# Nanobody changes against a Nocardia DUF6301 family protein

The target was a DUF6301 family protein from Nocardia: MENQLRLSADYDGAVRIATLAAGFDWTWYIDKDLQRFCDAAGWTITGSTKRHDALRTDLRIQSRSAKVGFVKRMFDDIYLPVTDPGDESLPWEQRQTALINTFAAVGDRLIDALGPPTRHEPGEDKAEDEALLWDRHRVWIRLEFGWREICLRLASAQWQAIADAEEKYNAGHW

The starting nanobody, numbered sequentially along its chain, was: QVQLQESGGGLVQPGGSLRLSCAASGTFKIPINMGWYRQAPGKERELVASITLSGRAKYAESVEGRFTISRDNVKNTLYLQMNSLKPEDTAMYYCRDDWRGSWGQGTQVTVSS

In silico complex, binder last:
Amino acid sequence: MENQLRLSADYDGAVRIATLAAGFDWTWYIDKDLQRFCDAAGWTITGSTKRHDALRTDLRIQSRSAKVGFVKRMFDDIYLPVTDPGDESLPWEQRQTALINTFAAVGDRLIDALGPPTRHEPGEDKAEDEALLWDRHRVWIRLEFGWREICLRLASAQWQAIADAEEKYNAGHW
Amino acid sequence: QVQLQESGGGLVQPGGSLRLSCAASGTFKIPINMGWYRQAPGKERELVASITLSGRAKYAESVEGRFTISRDNVKNTLYLQMNSLKPEDTAMYYCRDDWRGSWGQGTQVTVSS
């Protein structure tokens, strides 16, 4: 029997949202995309009326929220946990183990649903810096580590290009 | 660039056991798919066992029930537990990162009376 320490996760929810995003007709105009995506996902917009920067998700976890992100005032990503946060009372090594094992487990489920990742971003010093990426129709679907949870990011090409440019700059300064 | 280093091979009698290890180092700490392959003299290299990111395994028919593949994503290490070894298991065993196509240098397993 496997004895892997893991976070509590909504695997089916993560797969459903990633699959939905992969087939969604993204324009990255917030007036065209956000409500339509939320309707398809069964989510509601809960942020301020002028910014629409928070969503209530349907995931079966304690934190049922997602954040709408902007770069240079353009709608560019949606970011959400797919797990509960880790137990802060555990030693760091156990918290790290739980994060890594859960990332791997969610990752396998996404690979089963979406196929192999298009890209695997490396970690410089630790595994928690890594990400699995699927390049789909006008969206990058990203499995990432959050602070104490595993997260999905649904990102525009602009978001990804900026992230790539920042990574290249930081690597060149070391 | 991932470097793979196998260890744990050796000479063993039929019915014996060995445990192979493969340490992965380099840029990536969590390889996506990993596998063990083997090549006997005069034969083509063949898949022995593969394992997914979270530990789901598949085995060649000739080794199922006798070999167990596993991985430790924290230590970035792949294992192959080989039990009930037979002379036909004699081969050079290679660890592979299947997603990147990277190979280790191999470790020899020899099963003879």

All structures, and all judgments of whether a change strengthened, weakened or preserved binding, were computed rather than measured.

## Step 1: I30A

I30A was flagged for a large predicted loss of affinity. In CDR1, the binder's I30 had rested against target F103, A127 and E130, with a backbone hydrogen bond to E130. The alanine variant could not be placed reliably on the target. Alanine can make the same backbone bond, so the missing hydrophobic bulk was the likelier cause.

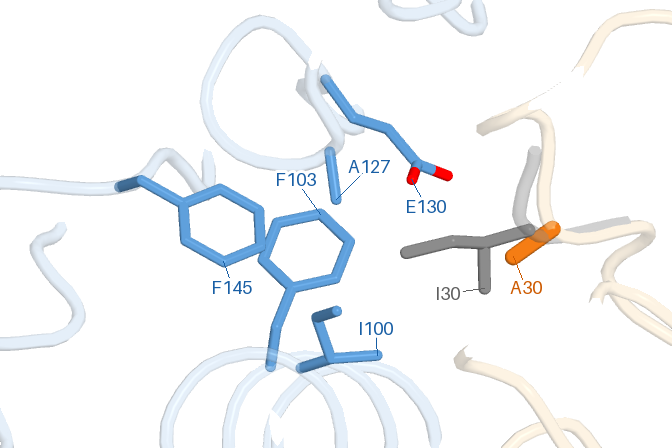
I30A near target F103, A127, E130 and F145, with the old side chain gray, the new one orange and target residues blue. Throughout, dashed lines are the polar contacts of just the one model drawn; the description keeps to bonds found in a majority of the models.

## Step 2: L53R

L53R, when placed in the running best, shifted predicted binding sharply for the worse. The CDR2 leucine had lain against A104 and G107 on a target helix, its backbone bonded to target D108. No dependable complex emerged with arginine, whose long, charged side chain probably suited this small nonpolar patch poorly.

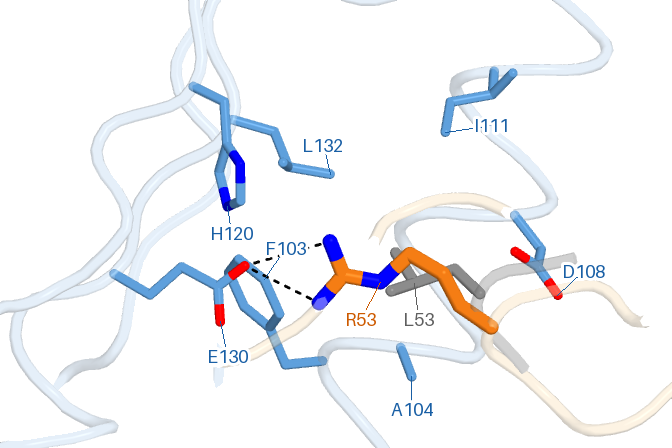
L53R with target F103, A104, D108 and L132.

## Step 3: F28N+I32W

With F28N+I32W on the binder, predicted affinity fell far below that of the running best. Binder F28 had contacted target H120 and P122, while I32 had sat against target P117, H120 and L132. The variant's position on the target was uncertain. Losing the ring at 28 or crowding the site at 32 could each have been responsible.

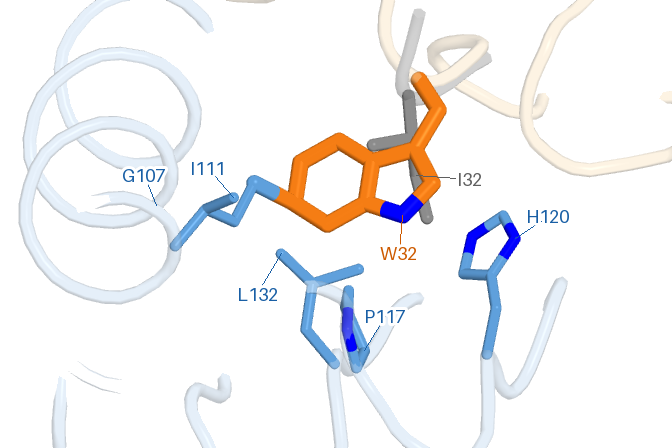
I32W with target P117, H120 and L132.

## Step 4: F28L

Predicted binding with F28L worsened. Where phenylalanine had leaned on target H120 and P122, leucine only grazed P122 and E130. Binder K29 and I30 also lost contact with target A127, and binder R100 lost its hydrogen bond to target H120. Leucine is hydrophobic too, which suggested that the broad, flat ring itself helped seat the loop.

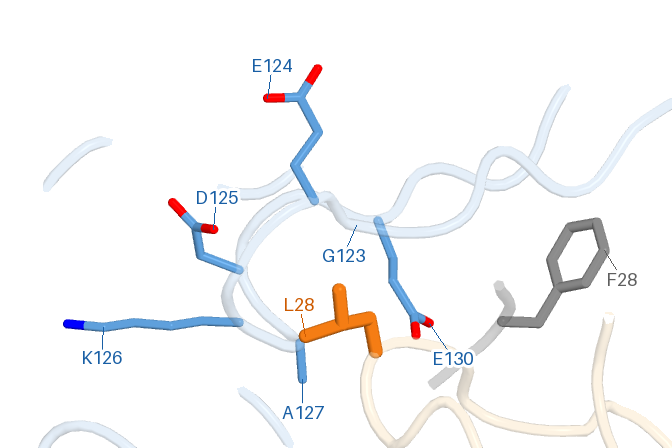
F28L near target G123, A127 and E130, with the old binder laid onto the new pose.

## Step 5: F28T+I32V

The predicted affinity conferred by F28T+I32V trailed that of the running best by a wide margin. Both changes shrank side chains that had together covered target P117, H120, P122 and L132, and no reliable binding arrangement was found. Reduced nonpolar coverage was a plausible cause, consistent with step 4, though the share of each change was unknown.

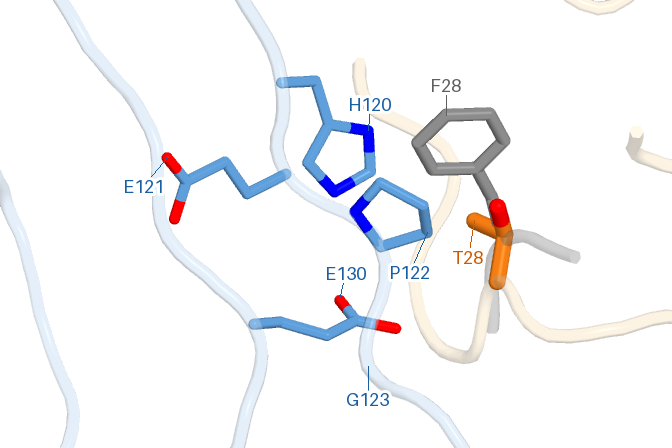
F28T with target H120, P122 and E130.

## Step 6: T27K+T52S

T27K+T52S was flagged for a predicted affinity gain, and both changes entered the running best. Each new residue did what the threonine before it had done: K27 touched target P122, and S52 hydrogen-bonded to target D108. Elsewhere, binder R56 gained packing against D108, while binder I30 lost its contact with target F103.

Serine keeps the hydroxyl without threonine's methyl group, which may have let CDR2 settle around D108. The contacts did not clearly explain the gain, however, and neither change was tested alone.

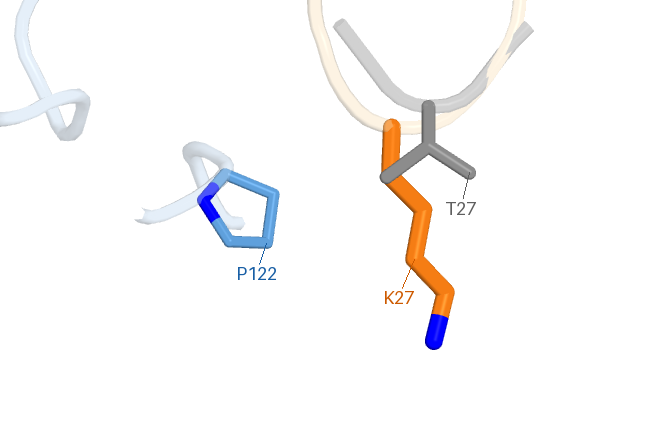
T27K beside target P122.

## Step 7: S54H+W99F

Placed in the running best, S54H+W99F caused a large unfavorable shift in modelled binding. Binder S54 had fitted against target A104, A105 and D108, bonding to D108 through both backbone and side chain. In CDR3, W99 had only brushed the target stretch from P116 to H120. The variant had no trustworthy placement. Histidine may have been too large for the serine's spot, but a contribution from W99F could not be excluded.

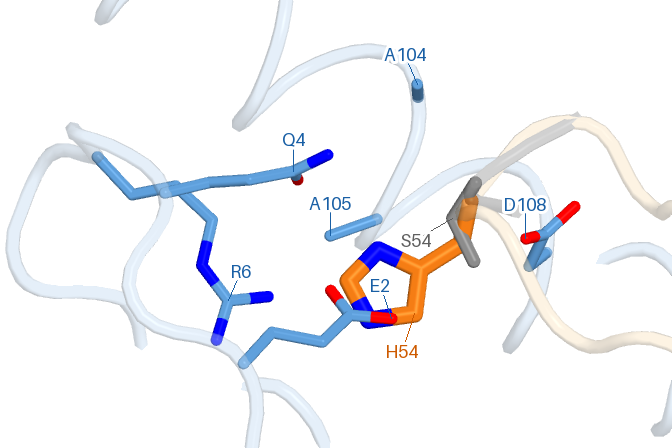
S54H with target A104, A105 and D108.

## Step 8: K29R+S52R

For the K29R+S52R variant, computed affinity decreased greatly relative to the running best. R29 kept the lysine's contact with target A127 and backbone bond to E130, but traded packing against E130 for target I100. R52 replaced the serine's hydrogen bond with packing against target D108 and salt bridges to D108 and D112. Binder K27 also gained a salt bridge to target E124, and binder I30 exchanged target A127 for I100 and F103.

Against these additions, binder L53 lost its backbone bond to target D108, and binder S54 lost contact with target A104. The new charge pairs may have come at the expense of the close fit of CDR2, although the loss could not be assigned to either arginine.

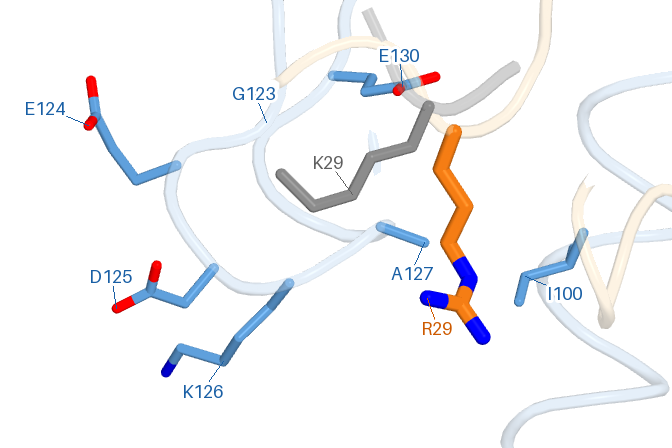
K29R with target I100, A127 and E130.

## Step 9: W99Y

Predicted binding with W99Y improved, and the change was carried forward. Tryptophan had merely skimmed the target, whereas tyrosine lay against target P117 and H120 and hydrogen-bonded to the P117 backbone. Binder I30 also picked up contacts with target F103 and F145. The smaller ring probably fitted this surface more closely, while offering a hydroxyl suited to an exposed backbone group.

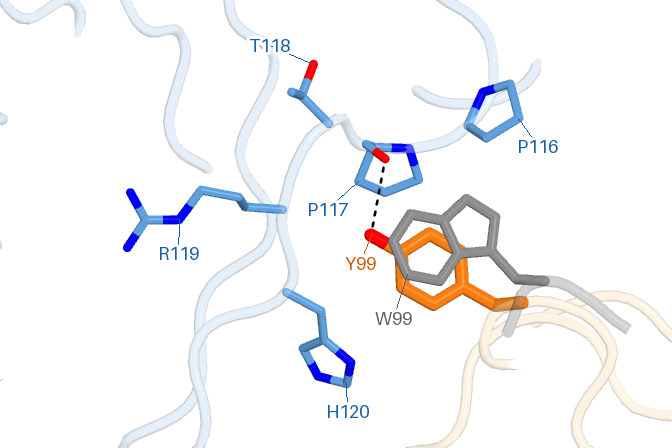
W99Y along the target stretch from P116 to H120.

## Step 10: L53T+R56N

The affinity expected from L53T+R56N fell far short of that of the running best. Binder L53 had covered target A104 and G107, and binder R56 had formed salt bridges with target D108 and D112. The variant could not be positioned with confidence. Threonine offers less nonpolar surface than leucine, and asparagine lacks arginine's charge and reach, so either change could have loosened the hold on this helix.

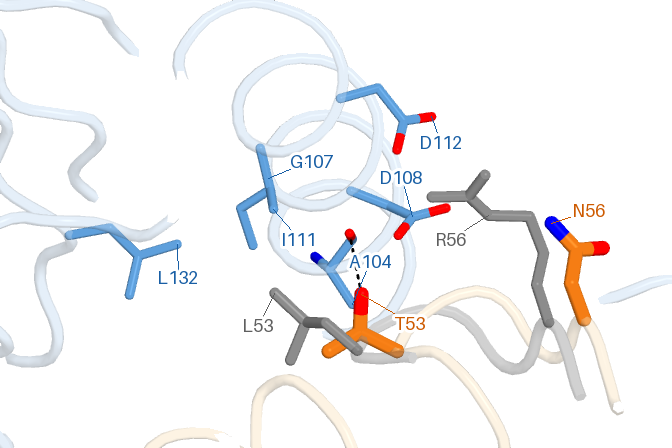
L53T+R56N with target A104, G107, D108 and D112.

## Step 11: I30L

I30L was flagged for a computed gain in affinity and joined the running best. Leucine kept the contacts with target F103, A127 and F145. It no longer packed against target E130, but restored the backbone hydrogen bond to it, which the preceding design had lacked. Binder L53 meanwhile lost contact with target G107. Moving the side chain's branch away from the backbone may have let the hydrophobic contacts and the hydrogen bond coexist.

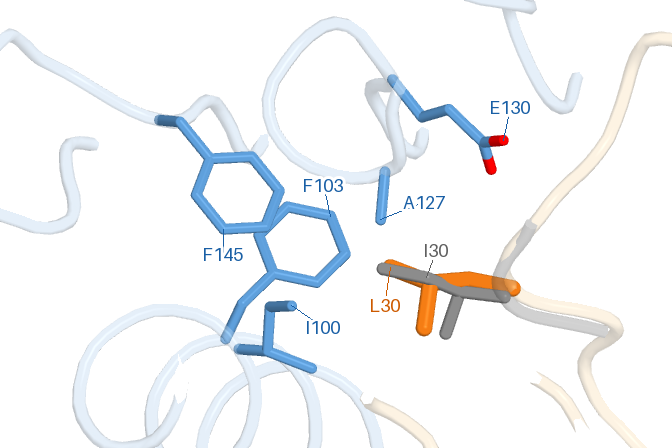
I30L with target F103, A127, E130 and F145.

## Step 12: K27Y

K27Y, when placed in the running best, shifted predicted binding strongly downward. Lysine had rested on target P122, but tyrosine left it and made only a glancing contact with target E124. Binder R100 also stopped packing against target H120. Both threonine and lysine had reached P122, so the bulky, rigid ring seemed a likelier problem than the lost charge alone.

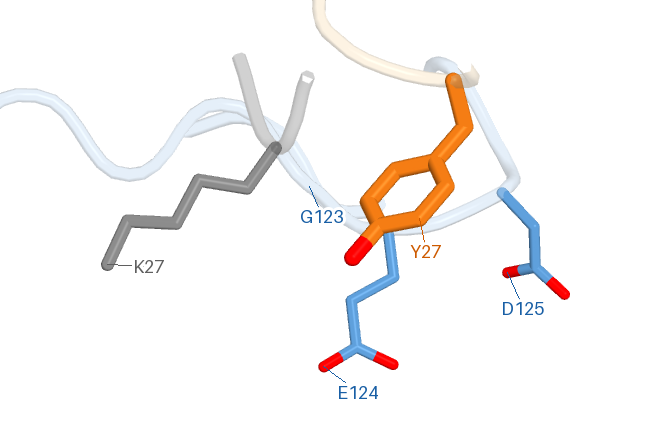
K27Y near target G123, E124 and D125, with the old binder laid onto the new pose.

## Step 13: L30F

With L30F on the binder, modelled affinity decreased relative to the running best. Phenylalanine retained only the contact with target F103, giving up A127, F145 and the backbone bond to E130. Together with the alanine result, this suggested a site sized for a medium aliphatic side chain.

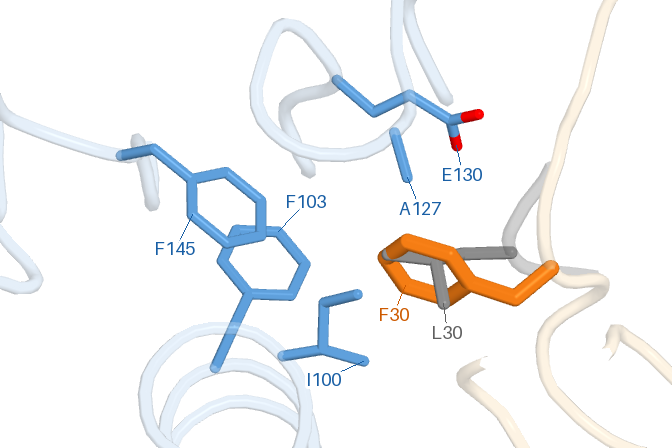
L30F with target F103, A127, E130 and F145.

## Step 14: L53W

Predicted binding with L53W worsened greatly. Leucine had touched target A104 while its backbone bonded to target D108, and tryptophan yielded no credible complex. The large indole may have kept CDR2 too far from the helix for its hydrogen bonds to form.

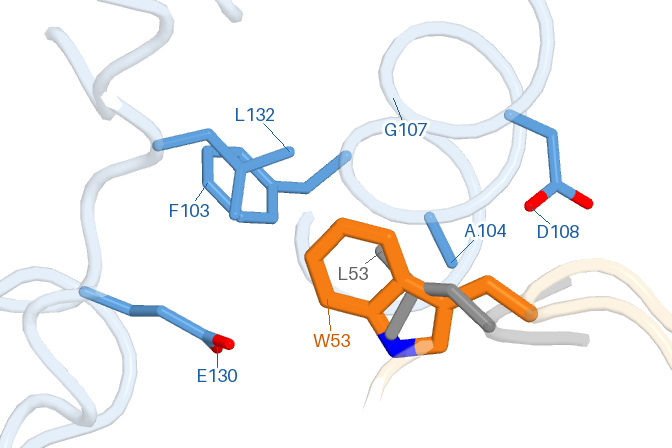
L53W with target F103, A104, G107 and D108.

## Step 15: L53S

The computed affinity conferred by L53S lagged far behind that of the running best. Serine removed most of the side chain that had met target A104, and the variant's placement was unreliable. With arginine and tryptophan also disfavored, the position appeared to need both nonpolar character and moderate size.

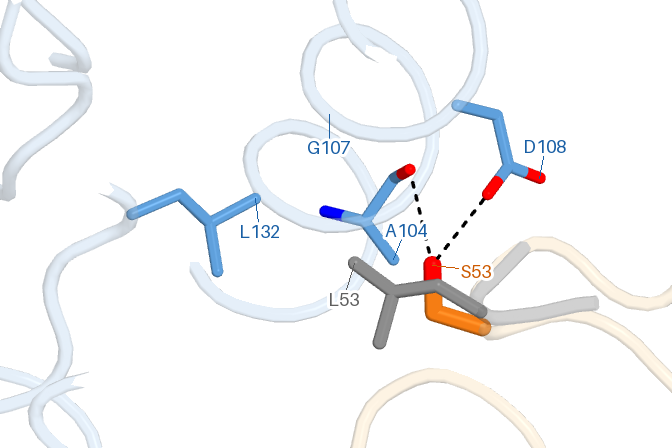
L53S with target A104, G107, D108 and L132.

## Step 16: S52A

S52A was flagged for a steep drop in predicted affinity. Serine had hydrogen-bonded to target D108, which alanine scarcely reached, and a new contact between binder F28 and target E121 did not compensate. The hydroxyl was probably the important feature, since threonine had made the same bond.

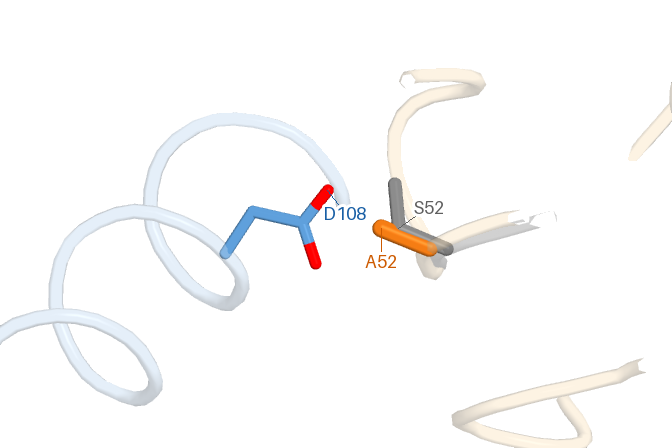
S52A beside target D108.

## The resulting design

The overall best design carried T27K+I30L+T52S+W99Y. It was predicted to bind far better than the starting nanobody, and its interface was modelled with confidence.

Its sequence was: QVQLQESGGGLVQPGGSLRLSCAASGKFKLPINMGWYRQAPGKERELVASISLSGRAKYAESVEGRFTISRDNVKNTLYLQMNSLKPEDTAMYYCRDDYRGSWGQGTQVTVSS

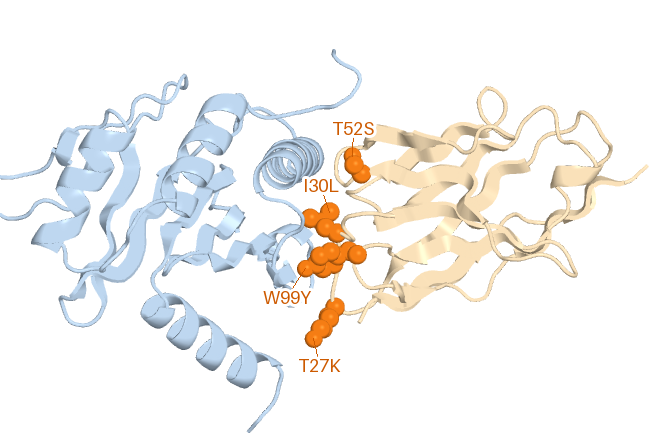
The whole final complex, with the target pale blue, the binder pale orange and the side chains of T27K+I30L+T52S+W99Y as orange spheres.

## What the target wanted from a binder

Along the target helix bearing D108 and D112, the predictions favored a closely fitting CDR2. That meant a small hydroxyl side chain at binder position 52 and leucine at 53. Serine at 54 added hydrogen bonds and arginine at 56 paired with both acids, though these two positions were changed only alongside others.

In CDR1, the predictions favored nonpolar side chains of particular shapes. Leucine at 30 did best against target F103, A127 and F145, with its backbone bonded to E130, and phenylalanine at 28 was preferred over target H120 and P122. Isoleucine at 32 and lysine at 27 completed this surface, with less direct evidence for each. In CDR3, tyrosine at 99 was favored for reaching the backbone of target P117, while binder R100 bonded to target H120.

The predictions argued against alanine or phenylalanine at 30, losing the ring at 28, tyrosine at 27, removing the hydroxyl at 52, and small polar, charged or very bulky residues at 53. Extra salt bridges brought no net benefit in the variant that also lost close CDR2 contacts. Overall, the predictions favored modest adjustments of shape that preserved the hydrogen bonds to target D108.